Helical Minibinder Recognition of a Putative Bacterial Nucleotidyltransferase

The site on this putative bacterial nucleotidyltransferase posed a mixed chemical problem: a binder had to cover the nonpolar face of a helix while accommodating the charged residues around it, mostly aspartates. The starting design was a 68-residue minibinder with two helices. All structures and outcomes described here were computed, not measured.

Target sequence: MNKSVEQAARVFLQRVRERYDLSDAWLFGSQARQAATVDSDADIAVLLRGAQRARGARADAAVDMAGIAFDVMLETGVLIDPLPLWEDEWAHPEHFENPALIANIHRDGMRL

Starting binder: SKLEQKAKRKVRMYPKMKKKVEKLFEKLIEADPDDQPRRIIRAQNMYERFEEKFDEAIERIEEEADNE

Here is the predicted structure of the unmutated complex.
Amino acid sequence: MNKSVEQAARVFLQRVRERYDLSDAWLFGSQARQAATVDSDADIAVLLRGAQRARGARADAAVDMAGIAFDVMLETGVLIDPLPLWEDEWAHPEHFENPALIANIHRDGMRL
Amino acid sequence: SKLEQKAKRKVRMYPKMKKKVEKLFEKLIEADPDDQPRRIIRAQNMYERFEEKFDEAIERIEEEADNE
């Protein structure tokens, strides 16, 4: 993993932990497969404790995390693309709209 | 120069980030039809904040370049 991506991910996750009960995080996509170019995003699955409780909670979390990622991008030049997930969906991928994506992260992802 | 590389990277990344965020705002508004007015305002406020922060970041780079 590129040192710039590693540093940006660390800062991003630290700030996410200030607002969300984060249980785990996984780098996935081109960065995890080491197929990244200089302008590649850092795709990060952010696992939240429990299960989705309210209508729109994923969208709320995604927007909050995008705000944090924007600040990190201005500070580091690394664009993080966060994917909020719940432990429930991690354990039961059929609860997520794209179960194959979760399976791919299990297979190819790098735990952060 | 490293200052030019920093500026070029931010300029390249901002349109990419803007496109992702616009898609997220659509999902935010659609996620709860009963709450759409509040979600529209939230999205507008975040977008305005992003533009302001980006403009400030570019101004800082221009000021650093002028002082060199």
């Amino acid at each position: 993993m590129n040192k710039s991506v590693e540093q940006a991910a660390r800062v991003f996750l630290q700030r996410v932990r200030e607002r969300y009960d984060l249980s785990d995080a996984w780098l996935f996509g081109s960065q995890a497969r080491q197929a990244a170019t200089v302008d590649s995003d850092a795709d990060i699955a952010v696992l939240l404790r429990g299960a989705q409780r309210a209508r729109g909670a994923r969208a709320d979390a995604a927007v909050d995390m995008a705000g944090i990622a924007f600040d990190v991008m201005l500070e580091t030049g690394v664009l993080i693309d966060p994917l909020p997930l719940w432990e429930d969906e991690w354990a039961h991928p059929e609860h997520f709209e794209n179960p194959a994506l979760i399976a791919n992260i299990h297979r190819d992802g790098m735990r952060l | 120069s490293k200052l030019e590389q920093k500026a070029k990277r931010k300029v390249r990344m901002y349109p990419k980030m803007k496109k992702k965020v616009e898609k997220l705002f659509e999902k935010l508004i659609e996620a709860d039809p009963d709450d759409q007015p509040r979600r529209i305002i939230r999205a507008q406020n975040m977008y305005e904040r992003f533009e302001e922060k980006f403009d400030e970041a570019i101004e800082r780079i221009e000021e650093e370049a002028d002082n060199e």

Each step made replacements in the binder and was compared with the best design so far.

Step 1. K16F and K27Y changed the first helix. K16 had formed a salt bridge with target D41, hydrogen-bonded to the D39 backbone and touched L79; K27 had grazed target A59. The pair ranked far worse. No reliable binding pose emerged, possibly because phenylalanine could not supply lysine's polar contacts, though neither replacement was tested alone.

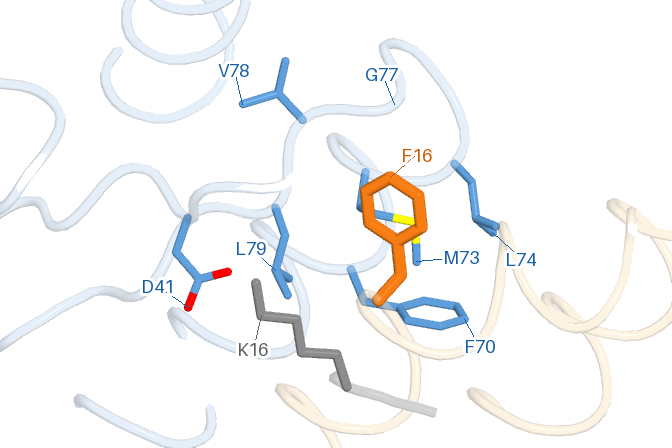
K16F overlaid on the earlier pose, with the old side chain gray, the new one orange and target residues, including D41 and L79, blue. Throughout, dashed lines are the polar contacts of just the one model drawn; the description keeps to bonds found in a majority of the models.

Step 2. L24F replaced a first-helix leucine that rested on target A62. The variant came out far behind in the prediction. It could not be placed with confidence, suggesting that the ring was too bulky so near the target helix.

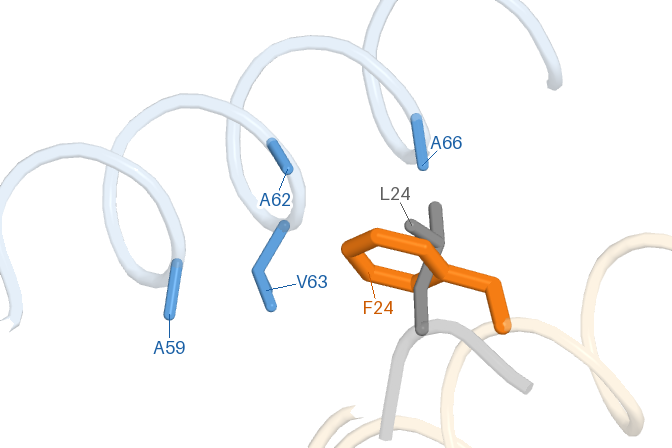
L24F beside target A59, A62, V63 and A66.

Step 3. R42Y replaced a second-helix arginine that paired with target D60 and D64 and hydrogen-bonded to the D60 backbone. It was computed to be strongly unfavorable. Tyrosine found no lasting contact, probably because a neutral ring could not complement these carboxylates.

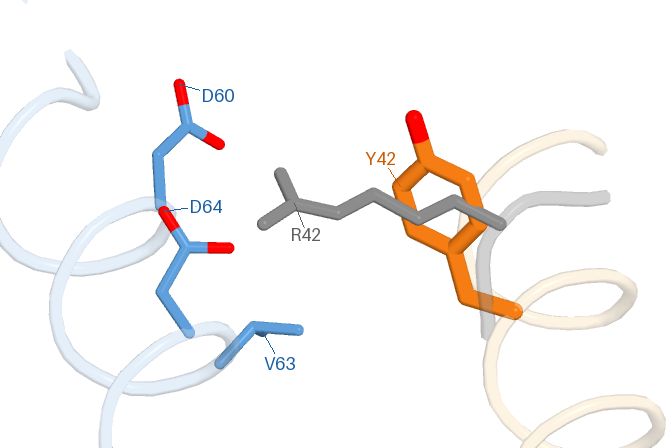
R42Y with target D60, V63 and D64.

Step 4. L24I exchanged the leucine over target A62 for its beta-branched isomer. The design ranked worse. Isoleucine kept that contact and also reached target V63, so its own contacts did not explain the decline.

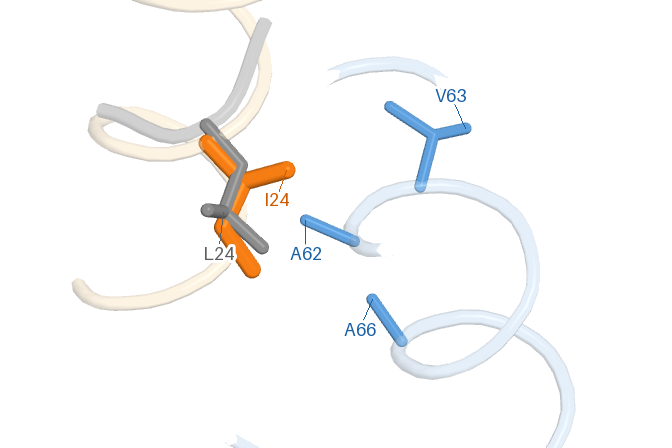
L24I near target A62, V63 and A66.

Step 5. K20N replaced a first-helix lysine that bridged target D41 and D81 and lay against L79. The variant came out behind in the prediction. Asparagine made only a hydrogen bond to target D41, apparently lacking the reach and charge to engage both aspartates.

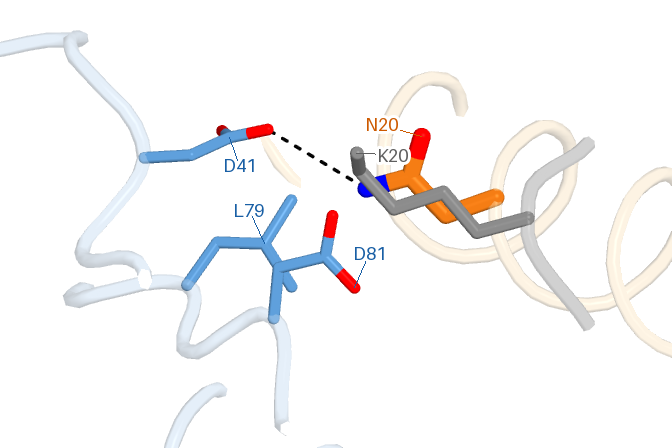
K20N with target D41, L79 and D81.

Step 6. R12F replaced a first-helix arginine that leaned on target D39 and formed a salt bridge with it. The change was computed to be highly unfavorable. The pose became uncertain, perhaps because phenylalanine offered the carboxylate no hydrogen-bond donor.

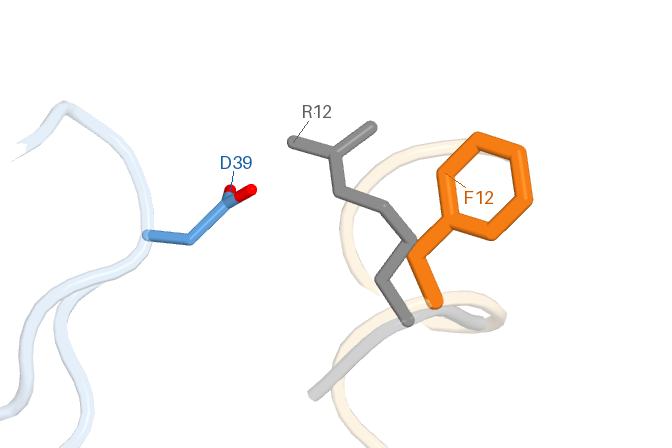
R12F beside target D39.

Step 7. L28M and F50V altered both helices. L28 had touched target A59, D60 and V63, while F50 had covered target G67 and F70. Together they ranked far worse. No dependable complex was predicted; loss of aromatic packing was a plausible cause, but the effects could not be separated.

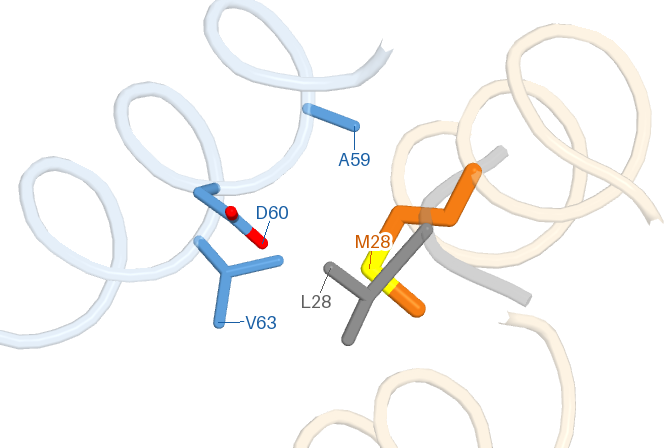
L28M near target A59, D60 and V63.

Step 8. R42N and F50V replaced the arginine at target D60 and D64 and the ring over target G67 and F70. The pair came out far behind in the prediction. The binder had no well-defined placement, and either shortened side chain could have been responsible.

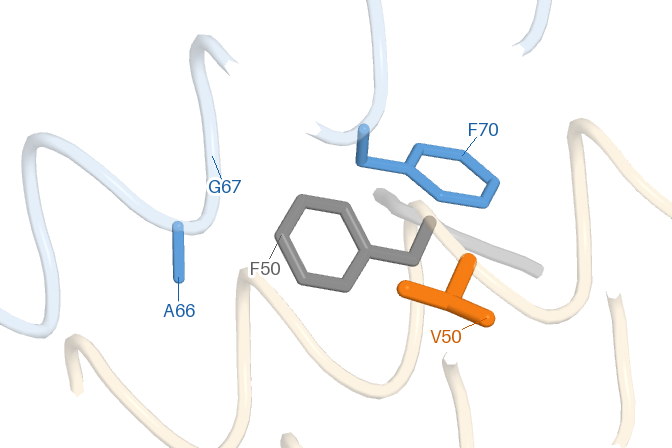
F50V with target A66, G67 and F70.

Step 9. F25I and F54L exchanged a ring on each helix for an aliphatic group. F25 had contacted target V63, and F54 had brushed target F70 and L74. The design ranked far worse. Its pose was unreliable, conceivably because the smaller side chains left gaps at the interface or between the binder's helices.

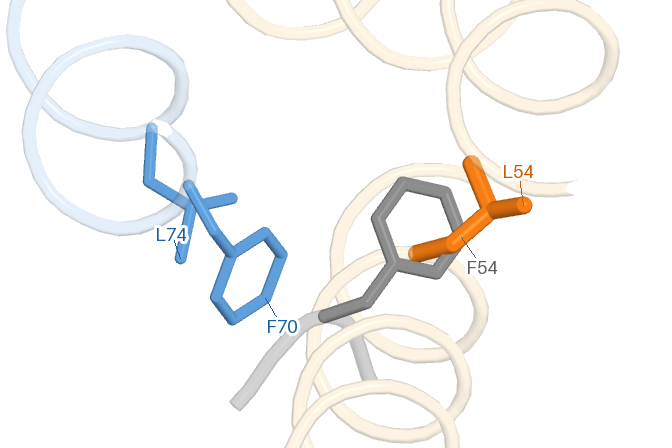
F54L near target F70 and L74.

Step 10. A31V enlarged an alanine at the end of the first helix, just within reach of target R55, G56 and A59. It was computed to be unfavorable. V31 made a backbone hydrogen bond to target R55, but binder D34 lost its salt bridge to that arginine and binder D32 its packing, which suggested a costly local rearrangement.

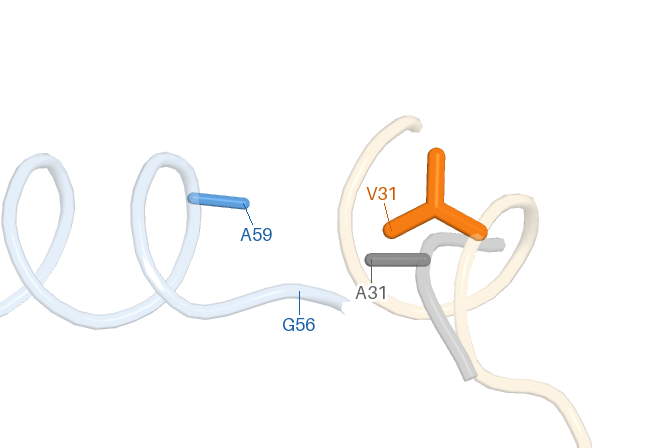
A31V beside target G56 and A59.

Step 11. K16R and A31E replaced the lysine at target D39, D41 and L79 and the alanine near target R55. The pair ranked better and was carried forward. R16 preserved the lysine's contacts, while E31 had no persistent partner. Binder K27 and R38 gained salt bridges to target E97 and D60, respectively, although binder L28 lost some packing. The added charge pairing may have helped, but neither replacement could be credited alone.

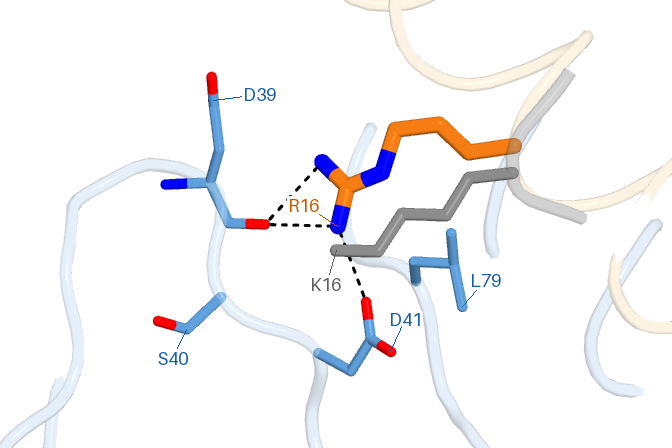
K16R with target D39, S40, D41 and L79.

Step 12. F25M and L28I changed first-helix residues resting on target V63 and A59, respectively. They were computed to be strongly unfavorable. I28 still touched target A59, whereas M25 made no steady contact and binder R9, R16 and M17 each lost an interaction. The pair may have shifted how the whole helix sat.

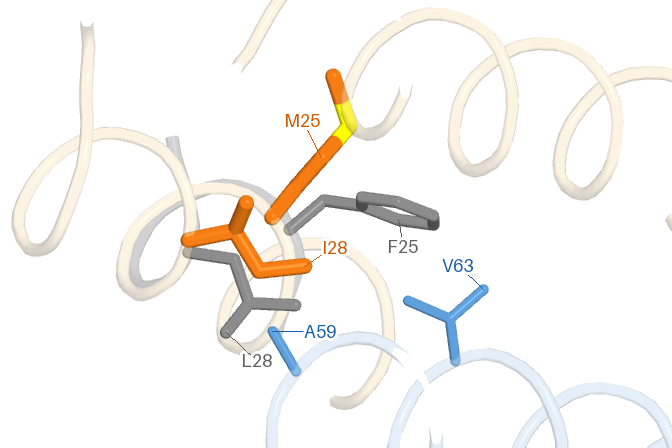
L28I and F25M near target A59 and V63.

Step 13. M17N and F54V replaced a first-helix methionine now nestled among target A69, F70, M73 and L79, and a ring that skimmed target L74. The variant ranked far worse. No convincing pose remained. A polar amide probably suited that nonpolar patch poorly, though F54V may also have contributed.

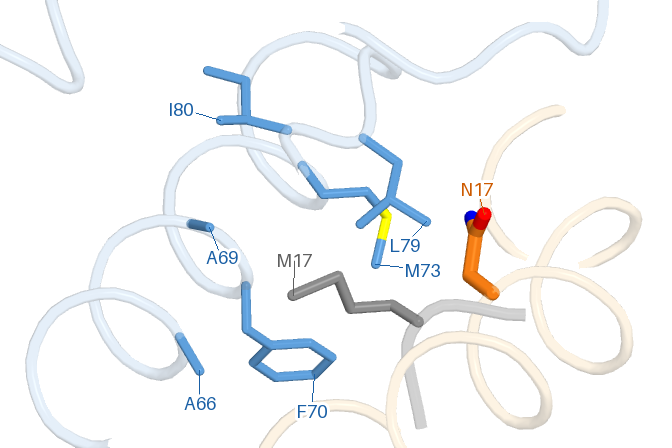
M17N among target A69, F70, M73 and L79.

Step 14. M13L replaced a first-helix methionine touching target D39, M73 and L79. It came out ahead in the prediction and was retained. Leucine settled against target M73 and G77, where its compact, less flexible side chain may have fitted more neatly. The contacts alone did not explain the gain, and binder K53 even lost its salt bridge to target D71.

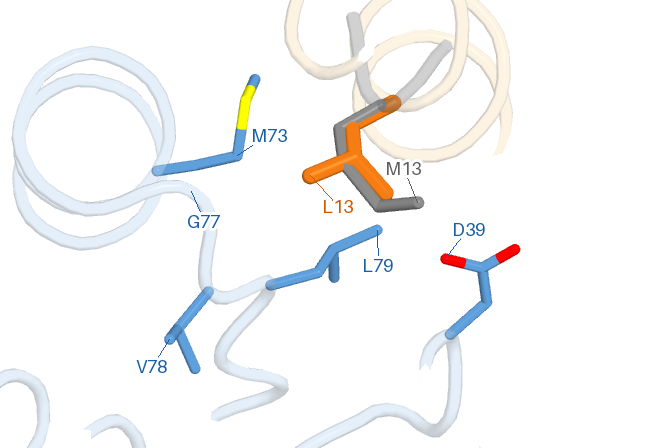
M13L with target D39, M73, G77 and L79.

Step 15. F50W enlarged the second-helix ring lying over target G67 and F70. The design ranked far worse. Tryptophan held only F70, and the distant salt bridges from binder D32 and D34 to target R55 disappeared, as though the larger ring had tilted the binder.

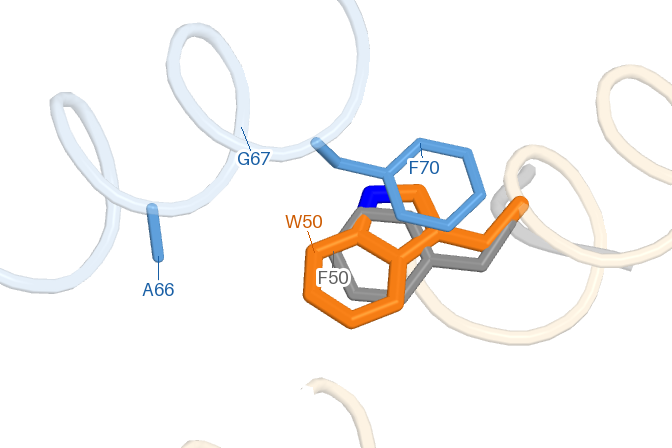
F50W beside target A66, G67 and F70.

Step 16. D32V replaced the aspartate in the binder's connecting loop, which paired with target R55. It was computed to be highly unfavorable. Valine found no stable partner, and binder D34 and R38 lost their salt bridges. New contacts from binder P33 and R39 around target R55 apparently could not make up for the missing charge pairs.

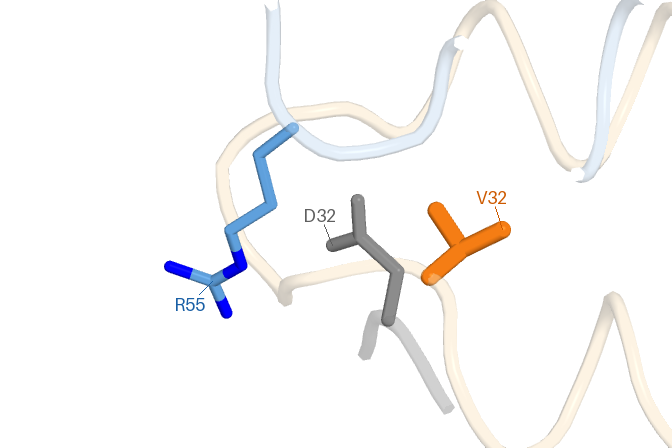
D32V near target R55.

Step 17. M17L changed only the methionine among target A69, F70, M73 and L79. The variant came out far behind in the prediction. Its placement was uncertain even though leucine was also nonpolar, suggesting that this patch required a flexible, unbranched chain.

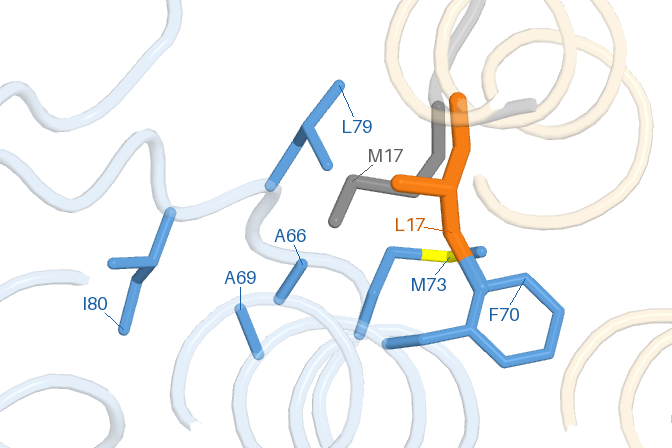
M17L among target A69, F70, M73 and L79.

Step 18. L13H and R38P replaced the leucine on target M73 and G77 and the second-helix arginine paired with target D60. The combination ranked far worse. No trustworthy pose emerged. Histidine brought polarity to a nonpolar contact, while proline removed a charge and could have distorted the helix; either might have sufficed.

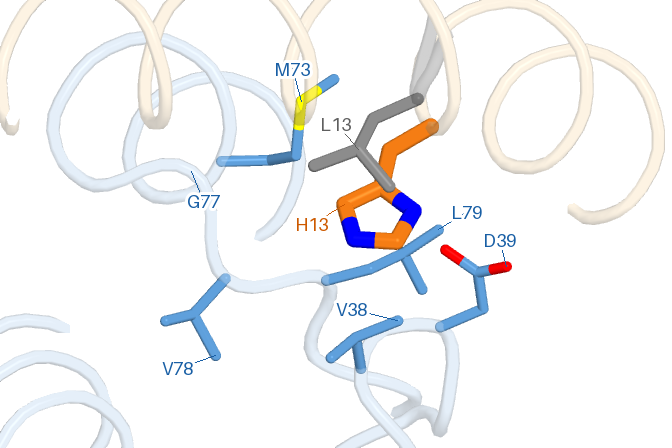
L13H with target D39, M73, G77 and L79.

Step 19. R12Y replaced the arginine that formed a salt bridge with target D39. It was computed to be favorable and was kept. Tyrosine lay against D39 and hydrogen-bonded to it, while binder L13 gained contact with target L79. The contrast with phenylalanine pointed to the hydroxyl group, although R12F had been tried in an earlier design.

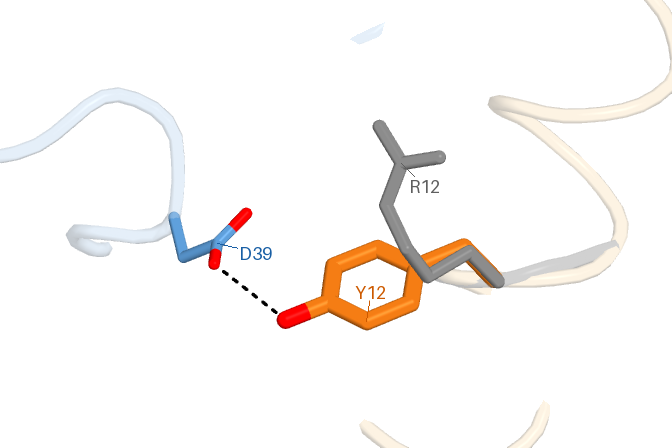
R12Y beside target D39.

The best design overall carried R12Y, M13L, K16R and A31E. It ranked far better than the start, and its interface was predicted with confidence.

Final binder: SKLEQKAKRKVYLYPRMKKKVEKLFEKLIEEDPDDQPRRIIRAQNMYERFEEKFDEAIERIEEEADNE

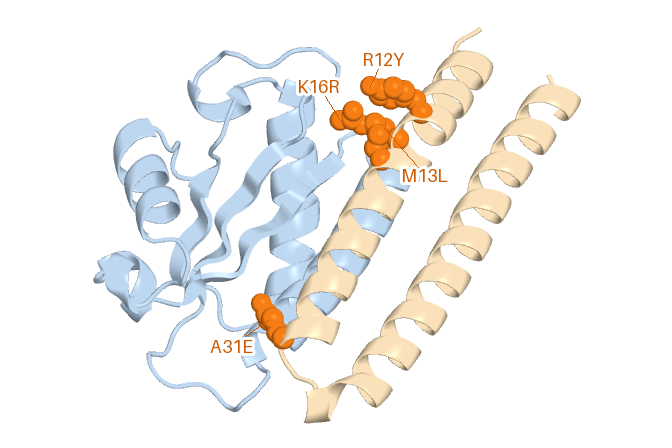
The final complex, with the target pale blue, the binder pale orange and the side chains from R12Y, M13L, K16R and A31E as orange spheres.

At the nonpolar center of the site, the predictions favored closely matched shapes: binder L13 against target M73, G77 and L79, an unbranched M17 reaching target A69 and F70, L24 on target A62, and F50 on target F70. Binder F25 and L28 covered target V63 and A59, though they were changed only alongside other residues. Extra bulk at binder positions 24 and 50 was disfavored, as was altered branching at 17 and 24.

Around that center, the predictions favored complementary charge: long cationic side chains at binder positions 16 and 20 for target D41 and D81, arginine at 42 for target D60 and D64, and aspartates at 32 and 34 for target R55. Binder K27 and R38 added further charge pairs. Neutral replacements at these positions were best avoided on the computed evidence, most directly at 20, 32 and 42. Binder position 12 could give up its charge, apparently provided that it still offered target D39 a hydrogen bond.